User: The target is a VOC domain-containing protein.

Target sequence: MKEQWPDELPVAQVRIARPTDKLQEVERFYCEGVGLRKLGSFEDHNGYDGIMIGLPGFPYHLEFTQHEQGSPCPAPSKDNLLVLYIQDKQRISQVVQRLAQMGFPKVEPENPYWKAKAAVTVADPDGWRLVLMPTAGIS

Starting minibinder: GSLDDFDLAEAEEYFDDAEVSIDDDDYVVVTGDLPLEDDDVYEAFDLAQRIARDLADEFDADVILELRVFGYRLRIEMRAAN

Computed backbone of the complex, before any changes:
Amino acid sequence: MKEQWPDELPVAQVRIARPTDKLQEVERFYCEGVGLRKLGSFEDHNGYDGIMIGLPGFPYHLEFTQHEQGSPCPAPSKDNLLVLYIQDKQRISQVVQRLAQMGFPKVEPENPYWKAKAAVTVADPDGWRLVLMPTAGIS
Amino acid sequence: GSLDDFDLAEAEEYFDDAEVSIDDDDYVVVTGDLPLEDDDVYEAFDLAQRIARDLADEFDADVILELRVFGYRLRIEMRAAN
Repeated sequence: MKEQWPDELPVAQVRIARPTDKLQEVERFYCEGVGLRKLGSFEDHNGYDGIMIGLPGFPYHLEFTQHEQGSPCPAPSKDNLLVLYIQDKQRISQVVQRLAQMGFPKVEPENPYWKAKAAVTVADPDGWRLVLMPTAGIS
Repeated sequence: GSLDDFDLAEAEEYFDDAEVSIDDDDYVVVTGDLPLEDDDVYEAFDLAQRIARDLADEFDADVILELRVFGYRLRIEMRAAN
């Protein structure tokens, strides 16, 4: 009788948090530009302001915080990616056009895989990159 | 819809010094103090999100909570179901 591995880690929620010195611009980028939903915000908690940005239908959200004394977080490389799989090329085109009009034009990806798959790469206000991938994702 | 004493009573179930109004975008705005024993901003956010869901369902409307918590402010936005 063979032993089974323990059950997988029962992750109930994922929060991806980054500091920024550009909280308002980051909110504009992800909410107005990309179309993600602002779930809420807090002000003046231990010198921090913060926003929570969610994804419909997923137990997943982004958090951005800004400290009153400074909280810069430029992207450490051009391969630090958030990848959104959106099986709707027209919706991706609308997002890309809107972001470009707001001053966030598409950029060339470092890994040629993304361009070969017809994905679009943009950089957020801190240089962190978002990839809009026109497929259903990895099941 | 319009606000009435029932809407305020629902908000007062959760918050001290509650006030309820409707903003220019037809959100039901609820303000008040969120009573907590411990200062944990993420637990406050989680609790406030659950309350916002309950109130959005009760009001059948989009809801904004603008809460005072210890020494900071917390804002939650919740869309009505459908």

All structures and outcomes here are computed predictions, not measurements.

Step 1 is Y72L+R75H. What happens?

Expert: Predicted binding is reduced. On binder strand 4, Tyr72 packs against target Asp44 and His45, while the smaller leucine reaches only His45. His75 keeps arginine's backbone hydrogen bond to target Ser41. The starting design remains the incumbent.

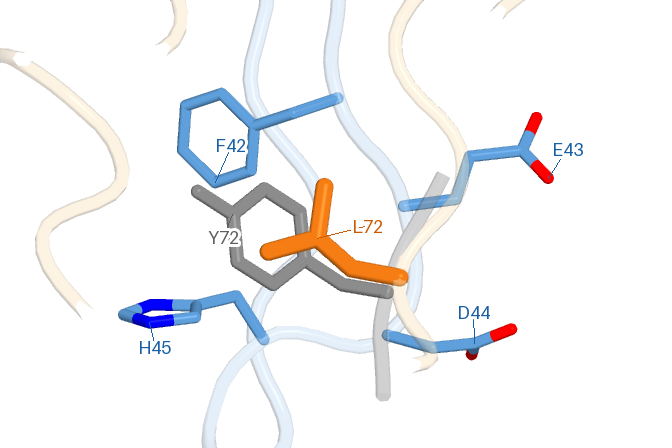
Y72L beside target Phe42, Glu43, Asp44 and His45, with the old side chain gray, the new orange and target residues blue. Each close-up shows one of several predicted models, with close polar atoms joined by dashes; the description keeps to bonds found in a majority of the models.

User: Step 2, D39F+L74V?

Expert: Predicted affinity falls. Phenylalanine cannot make the hydrogen bond from the binder's loop residue Asp39 to target His45. Strand position 74 only grazes the target either way, but binder Glu77 loses its backbone bond to target Leu39.

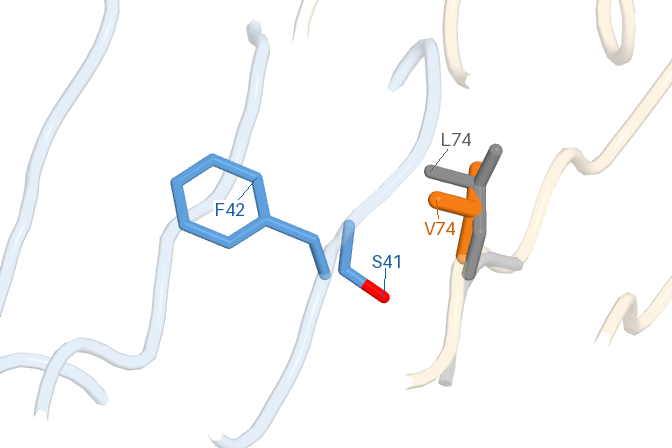
L74V near target Ser41 and Phe42.

User: What does Y72L+E77W do in step 3?

Expert: A weaker binder is expected. On strand 4, Trp77 keeps the backbone bond and adds packing against target Lys38 and Gly40. However, both Leu72 and binder Arg73 lose their hold on target Asp44.

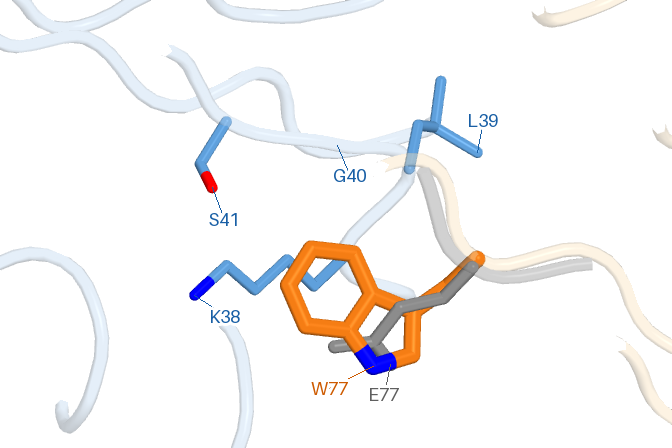
E77W with target Lys38, Leu39, Gly40 and Ser41.

User: And step 4, D39E+F45N?

Expert: Binding is less likely, by the model. The longer Glu39 misses target His45. On binder helix 2, Phe45 covers target Leu39, Gly40 and Met52. Asparagine gives up Leu39 and bonds to target Ser41's backbone, probably a poor exchange on this nonpolar patch.

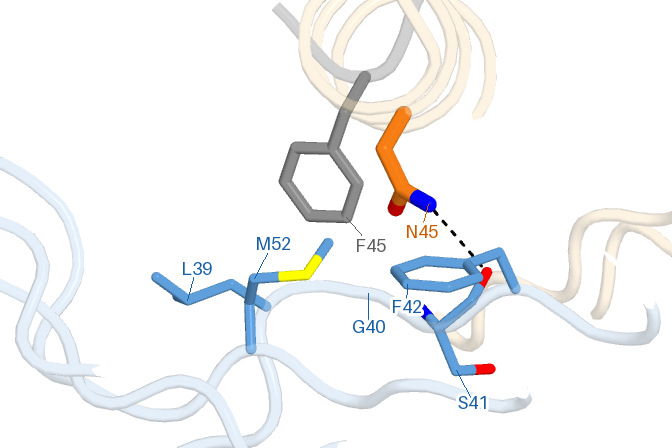
F45N with target Leu39, Gly40, Ser41, Phe42 and Met52.

User: Step 5 is F45Y+R79K.

Expert: Predicted affinity drops. Tyr45 trades packing on target Leu39 for a hydrogen bond to its backbone. In the loop after strand 4, Lys79 packs against target Arg37 as arginine did, and is still positive.

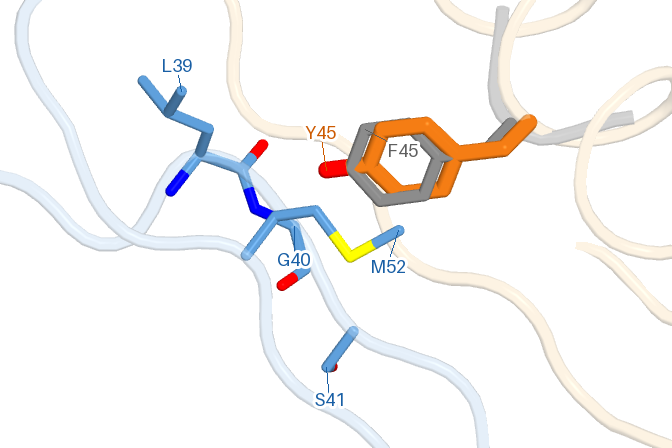
F45Y with target Leu39, Gly40, Ser41 and Met52.

User: How does Y42Q+Q49R fare in step 6?

Expert: It is expected to bind more weakly. Tyr42, on helix 2, packs against target Arg15, Met52 and Glu63 and hydrogen-bonds to Glu63. Glutamine offers just a bond to Arg15, so the ring may be missed. Arg49 loses a glancing contact with target Leu39.

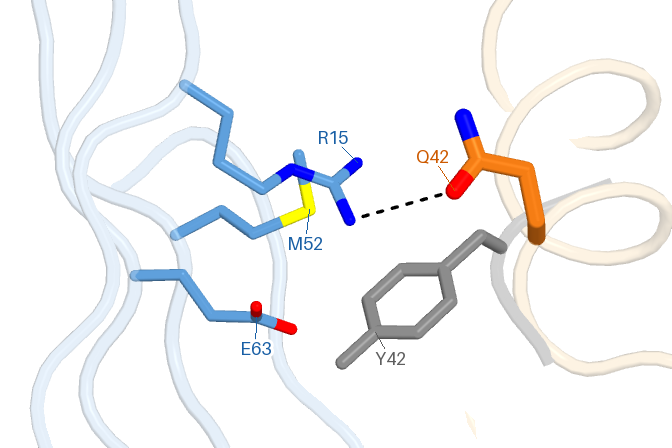
Y42Q with target Arg15, Met52 and Glu63.

User: Step 7, Y42E+Y72Q?

Expert: Predicted binding is sharply reduced, and the binder has no reliable placement. Removing both rings plausibly strips too much packing, around target Met52 and His45 alike.

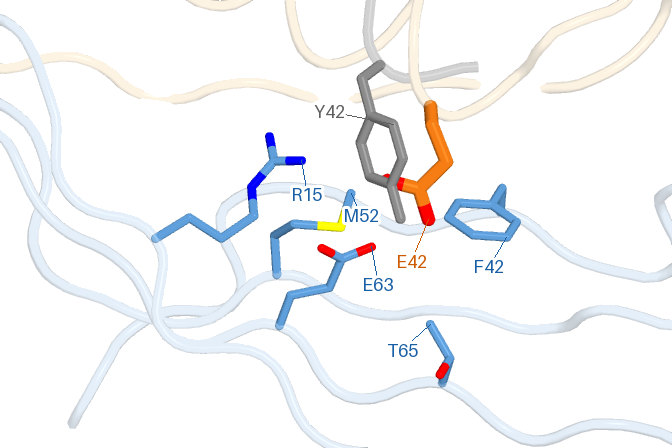
Y42E with target Arg15, Phe42, Met52, Glu63 and Thr65.

User: What about V41T+M78K for step 8?

Expert: Predicted affinity declines. Val41, on helix 2, rests on target Phe42 and His45, whereas the more polar threonine only brushes His45. Strand position 78 makes no lasting target contact with either residue.

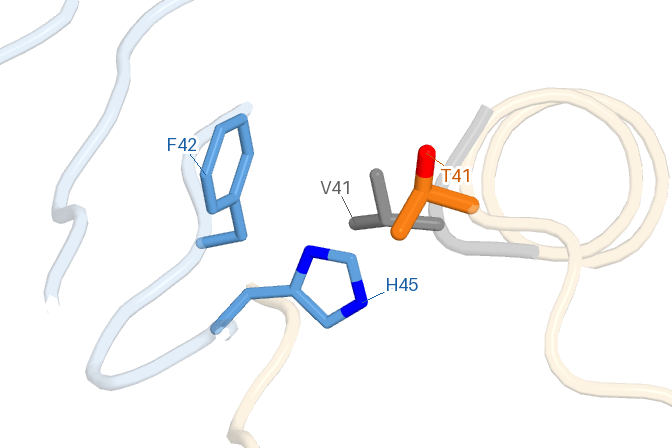
V41T beside target Phe42 and His45.

User: Step 9 brings F45K+Y72K.

Expert: By the model, binding is far less likely, with no dependable arrangement of the complex. Flexible, charged lysines probably cannot replace the rings lying on target Met52 and His45.

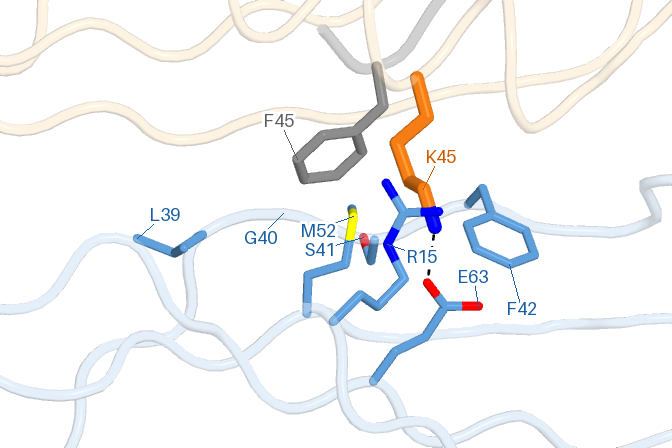
F45K with target Arg15, Leu39, Gly40, Ser41, Phe42, Met52 and Glu63.

User: And E37P+V41L in step 10?

Expert: Predicted binding is improved, making this the incumbent. Leu41 meets target Phe42 and His45 as valine did, perhaps fitting better or favoring the helix. Pro37, like the glutamate before it, stays off the target, though it may stiffen its loop. Neither edit is isolated.

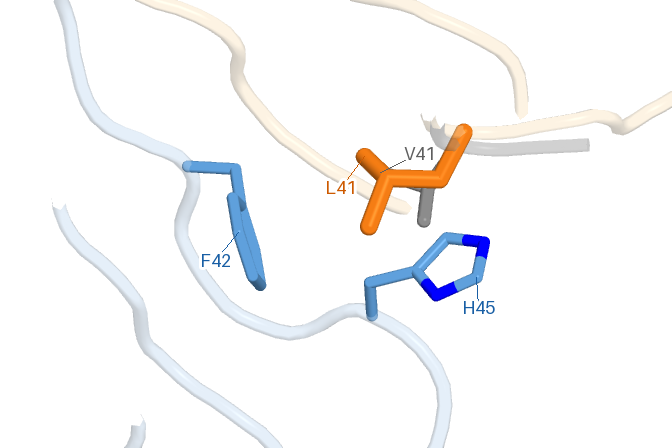
V41L beside target Phe42 and His45.

User: Step 11, F45N+R75I?

Expert: Predicted affinity falls steeply, and the binder's position becomes uncertain. The ring over target Met52 goes, as does an arginine whose charge sits near target Lys38. Isoleucine could still make the backbone bond to target Ser41, so its role is unclear.

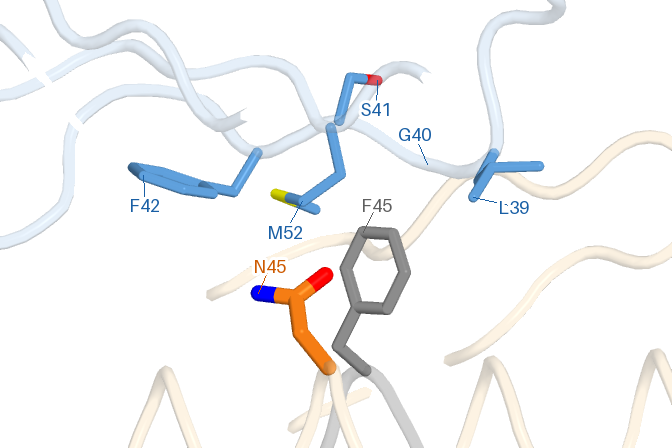
F45N among target Leu39, Gly40, Ser41, Phe42 and Met52.

User: Step 12 applies F45Y+R79K to this incumbent.

Expert: Again a weaker binder is expected. Tyr45 packs on target Gly40 and Met52 but not Leu39, and Lys79 stays against target Arg37. The added hydroxyl may suit this patch poorly, though lysine could also be responsible.

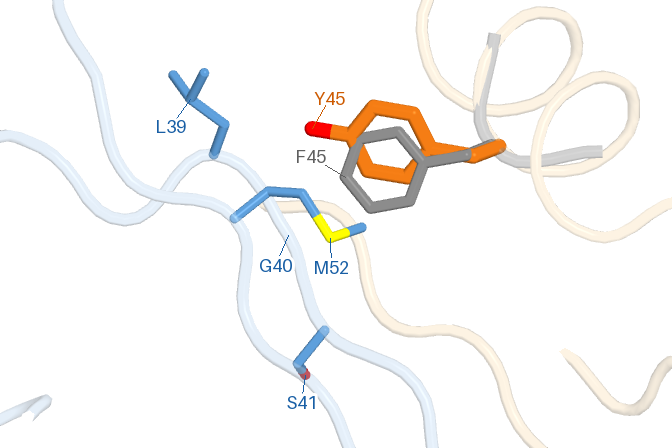
F45Y among target Leu39, Gly40, Ser41 and Met52.

User: What follows from Y42K+Y72Q in step 13?

Expert: Predicted binding is greatly reduced, with no trustworthy binding geometry. Alongside Gln72, either charge at binder position 42 gives this result, suggesting that the lost rings matter more than the sign.

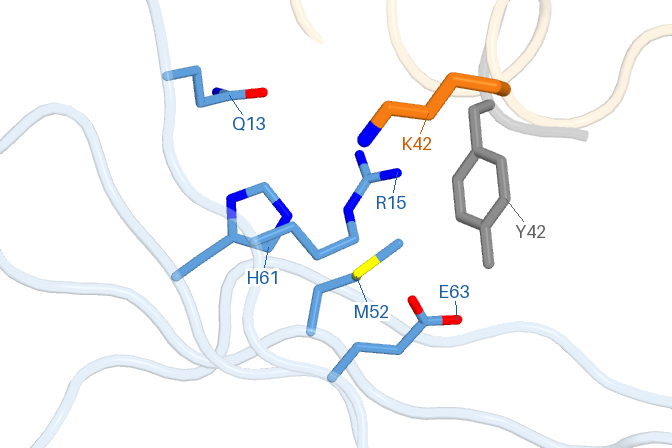
Y42K laid onto the earlier design's pose, with target Gln13, Arg15, Met52, His61 and Glu63.

User: Step 14, Y42D+I76Y?

Expert: The model makes binding less likely. Asp42 forms a salt bridge with target Arg15 but gives up tyrosine's packing and its bond to target Glu63. On strand 4, Tyr76 settles against target Leu39, which binder Phe45 leaves.

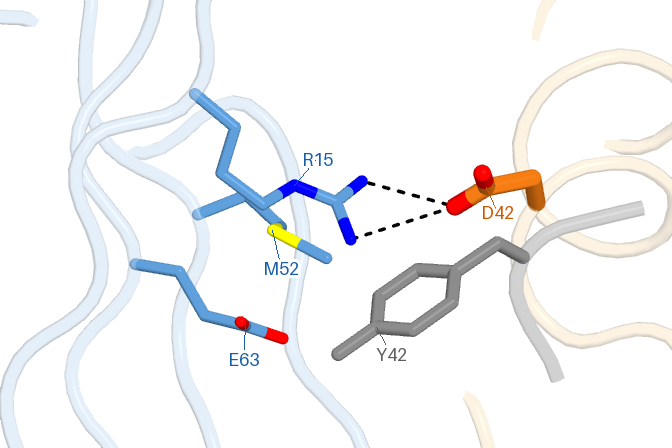
Y42D with target Arg15, Met52 and Glu63.

User: How about E10A+E77D in step 15?

Expert: Predicted affinity rises, and this becomes the incumbent. Asp77 keeps the backbone bond to target Leu39 and packs on target Lys38, losing the salt bridge Glu77 had there. Position 10, on helix 1, stays off the target, and binder Asp39 releases target His45. These contacts do not explain the gain.

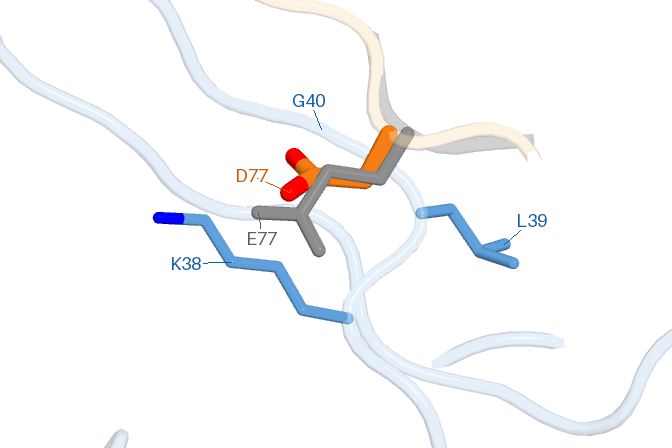
E77D with target Lys38, Leu39 and Gly40.

User: Step 16 is Y42N+F45Y.

Expert: A much weaker binder is expected. Asn42 only hydrogen-bonds to target Arg15, and Tyr45 packs only on target Met52. Helix 2 thus loses much of its packing, the likely cause.

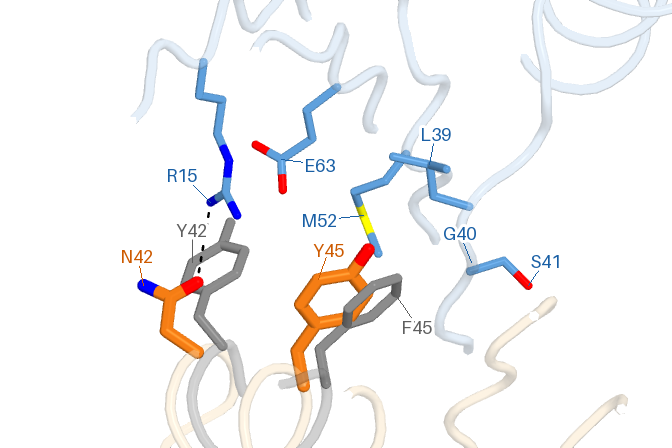
F45Y and Y42N with target Arg15, Leu39, Gly40, Ser41, Met52 and Glu63.

User: And step 17, L74W+D77N?

Expert: Predicted affinity drops sharply. Trp74 gains packing on target Phe42, but Asn77 loses both the backbone bond to target Leu39 and the contact with target Lys38. Tryptophan's bulk or the lost charge may disturb the strand pairing.

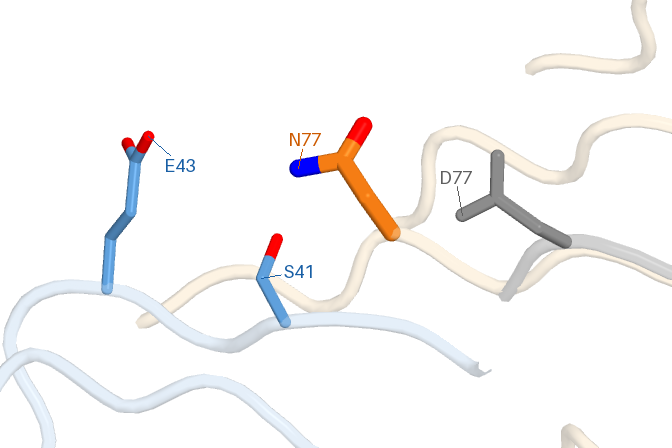
D77N near target Ser41 and Glu43, with the old binder laid onto the new pose.

User: Step 18, L41I+R75P?

Expert: Binding is much less likely by the model, which cannot place the binder with confidence. Proline lacks a backbone NH and distorts strands, probably breaking the pairing with target Ser41. Ile41's own effect at target Phe42 and His45 cannot be separated.

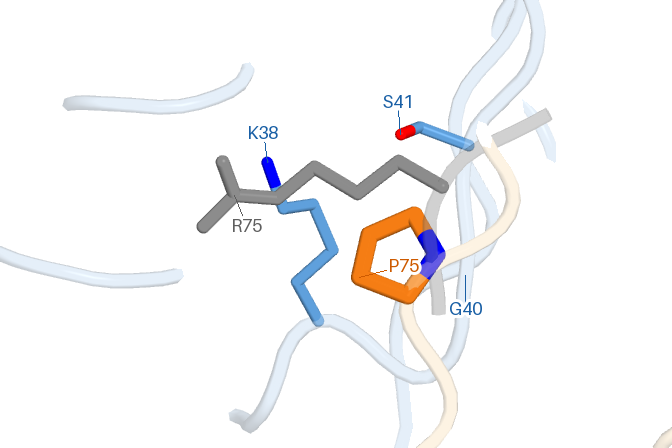
R75P with target Lys38, Gly40 and Ser41.

User: What does D62N+R79Y do in step 19?

Expert: A stronger binder is expected, and it becomes the incumbent. Tyr79 still packs on target Arg37, removes the like-charge pairing there, and hydrogen-bonds to target Lys38's backbone. Binder Asp39 regains target His45, while binder Phe45 leaves target Leu39. Loop position 62 stays off the target, so tyrosine is the likelier contributor.

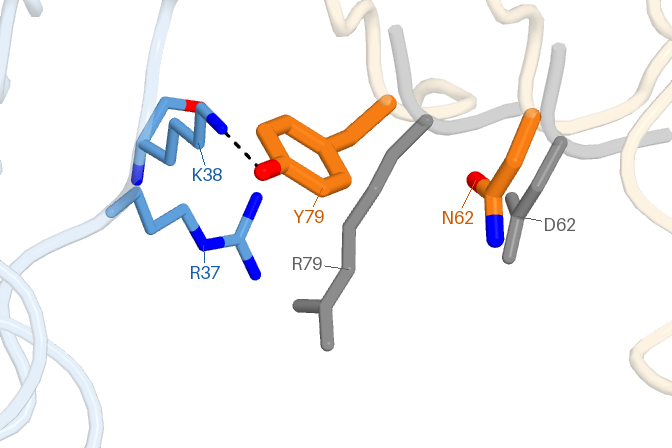
R79Y and D62N, with target Arg37 and Lys38.

User: Which design is best overall, and what does this target want?

Expert: The step 19 design, carrying E10A+E37P+V41L+D62N+E77D+R79Y. Its predicted binding is greatly improved over the start, with a confidently modelled interface.

Final sequence: GSLDDFDLAAAEEYFDDAEVSIDDDDYVVVTGDLPLPDDDLYEAFDLAQRIARDLADEFDANVILELRVFGYRLRIDMYAAN

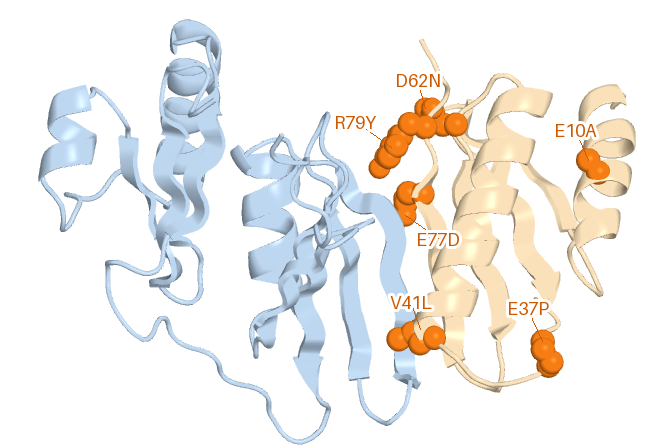
The final complex, with the target pale blue, the binder pale orange and side chains that differ from the start as orange spheres.

The predictions favor a binder strand pairing with the target's, with binder Arg73, Arg75 and Asp77 making backbone bonds to target Glu43, Ser41 and Leu39. Arg73 adds salt bridges to target Glu43 and Asp44.

Alongside, they favor a helix with large side chains: Leu41 on target Phe42 and His45, Tyr42 against target Arg15, Met52 and Glu63, and Phe45 over target Gly40 and Met52. Binder Tyr72 and Asp39 meet target His45, and a neutral aromatic at binder position 79 appears to suit target Arg37.

Since the edits come in pairs, individual preferences remain inferences. The predictions argue against replacing the binder's rings at 42, 45 and 72, a polar residue at 41, proline within the pairing strand, and positive charge facing target Arg37.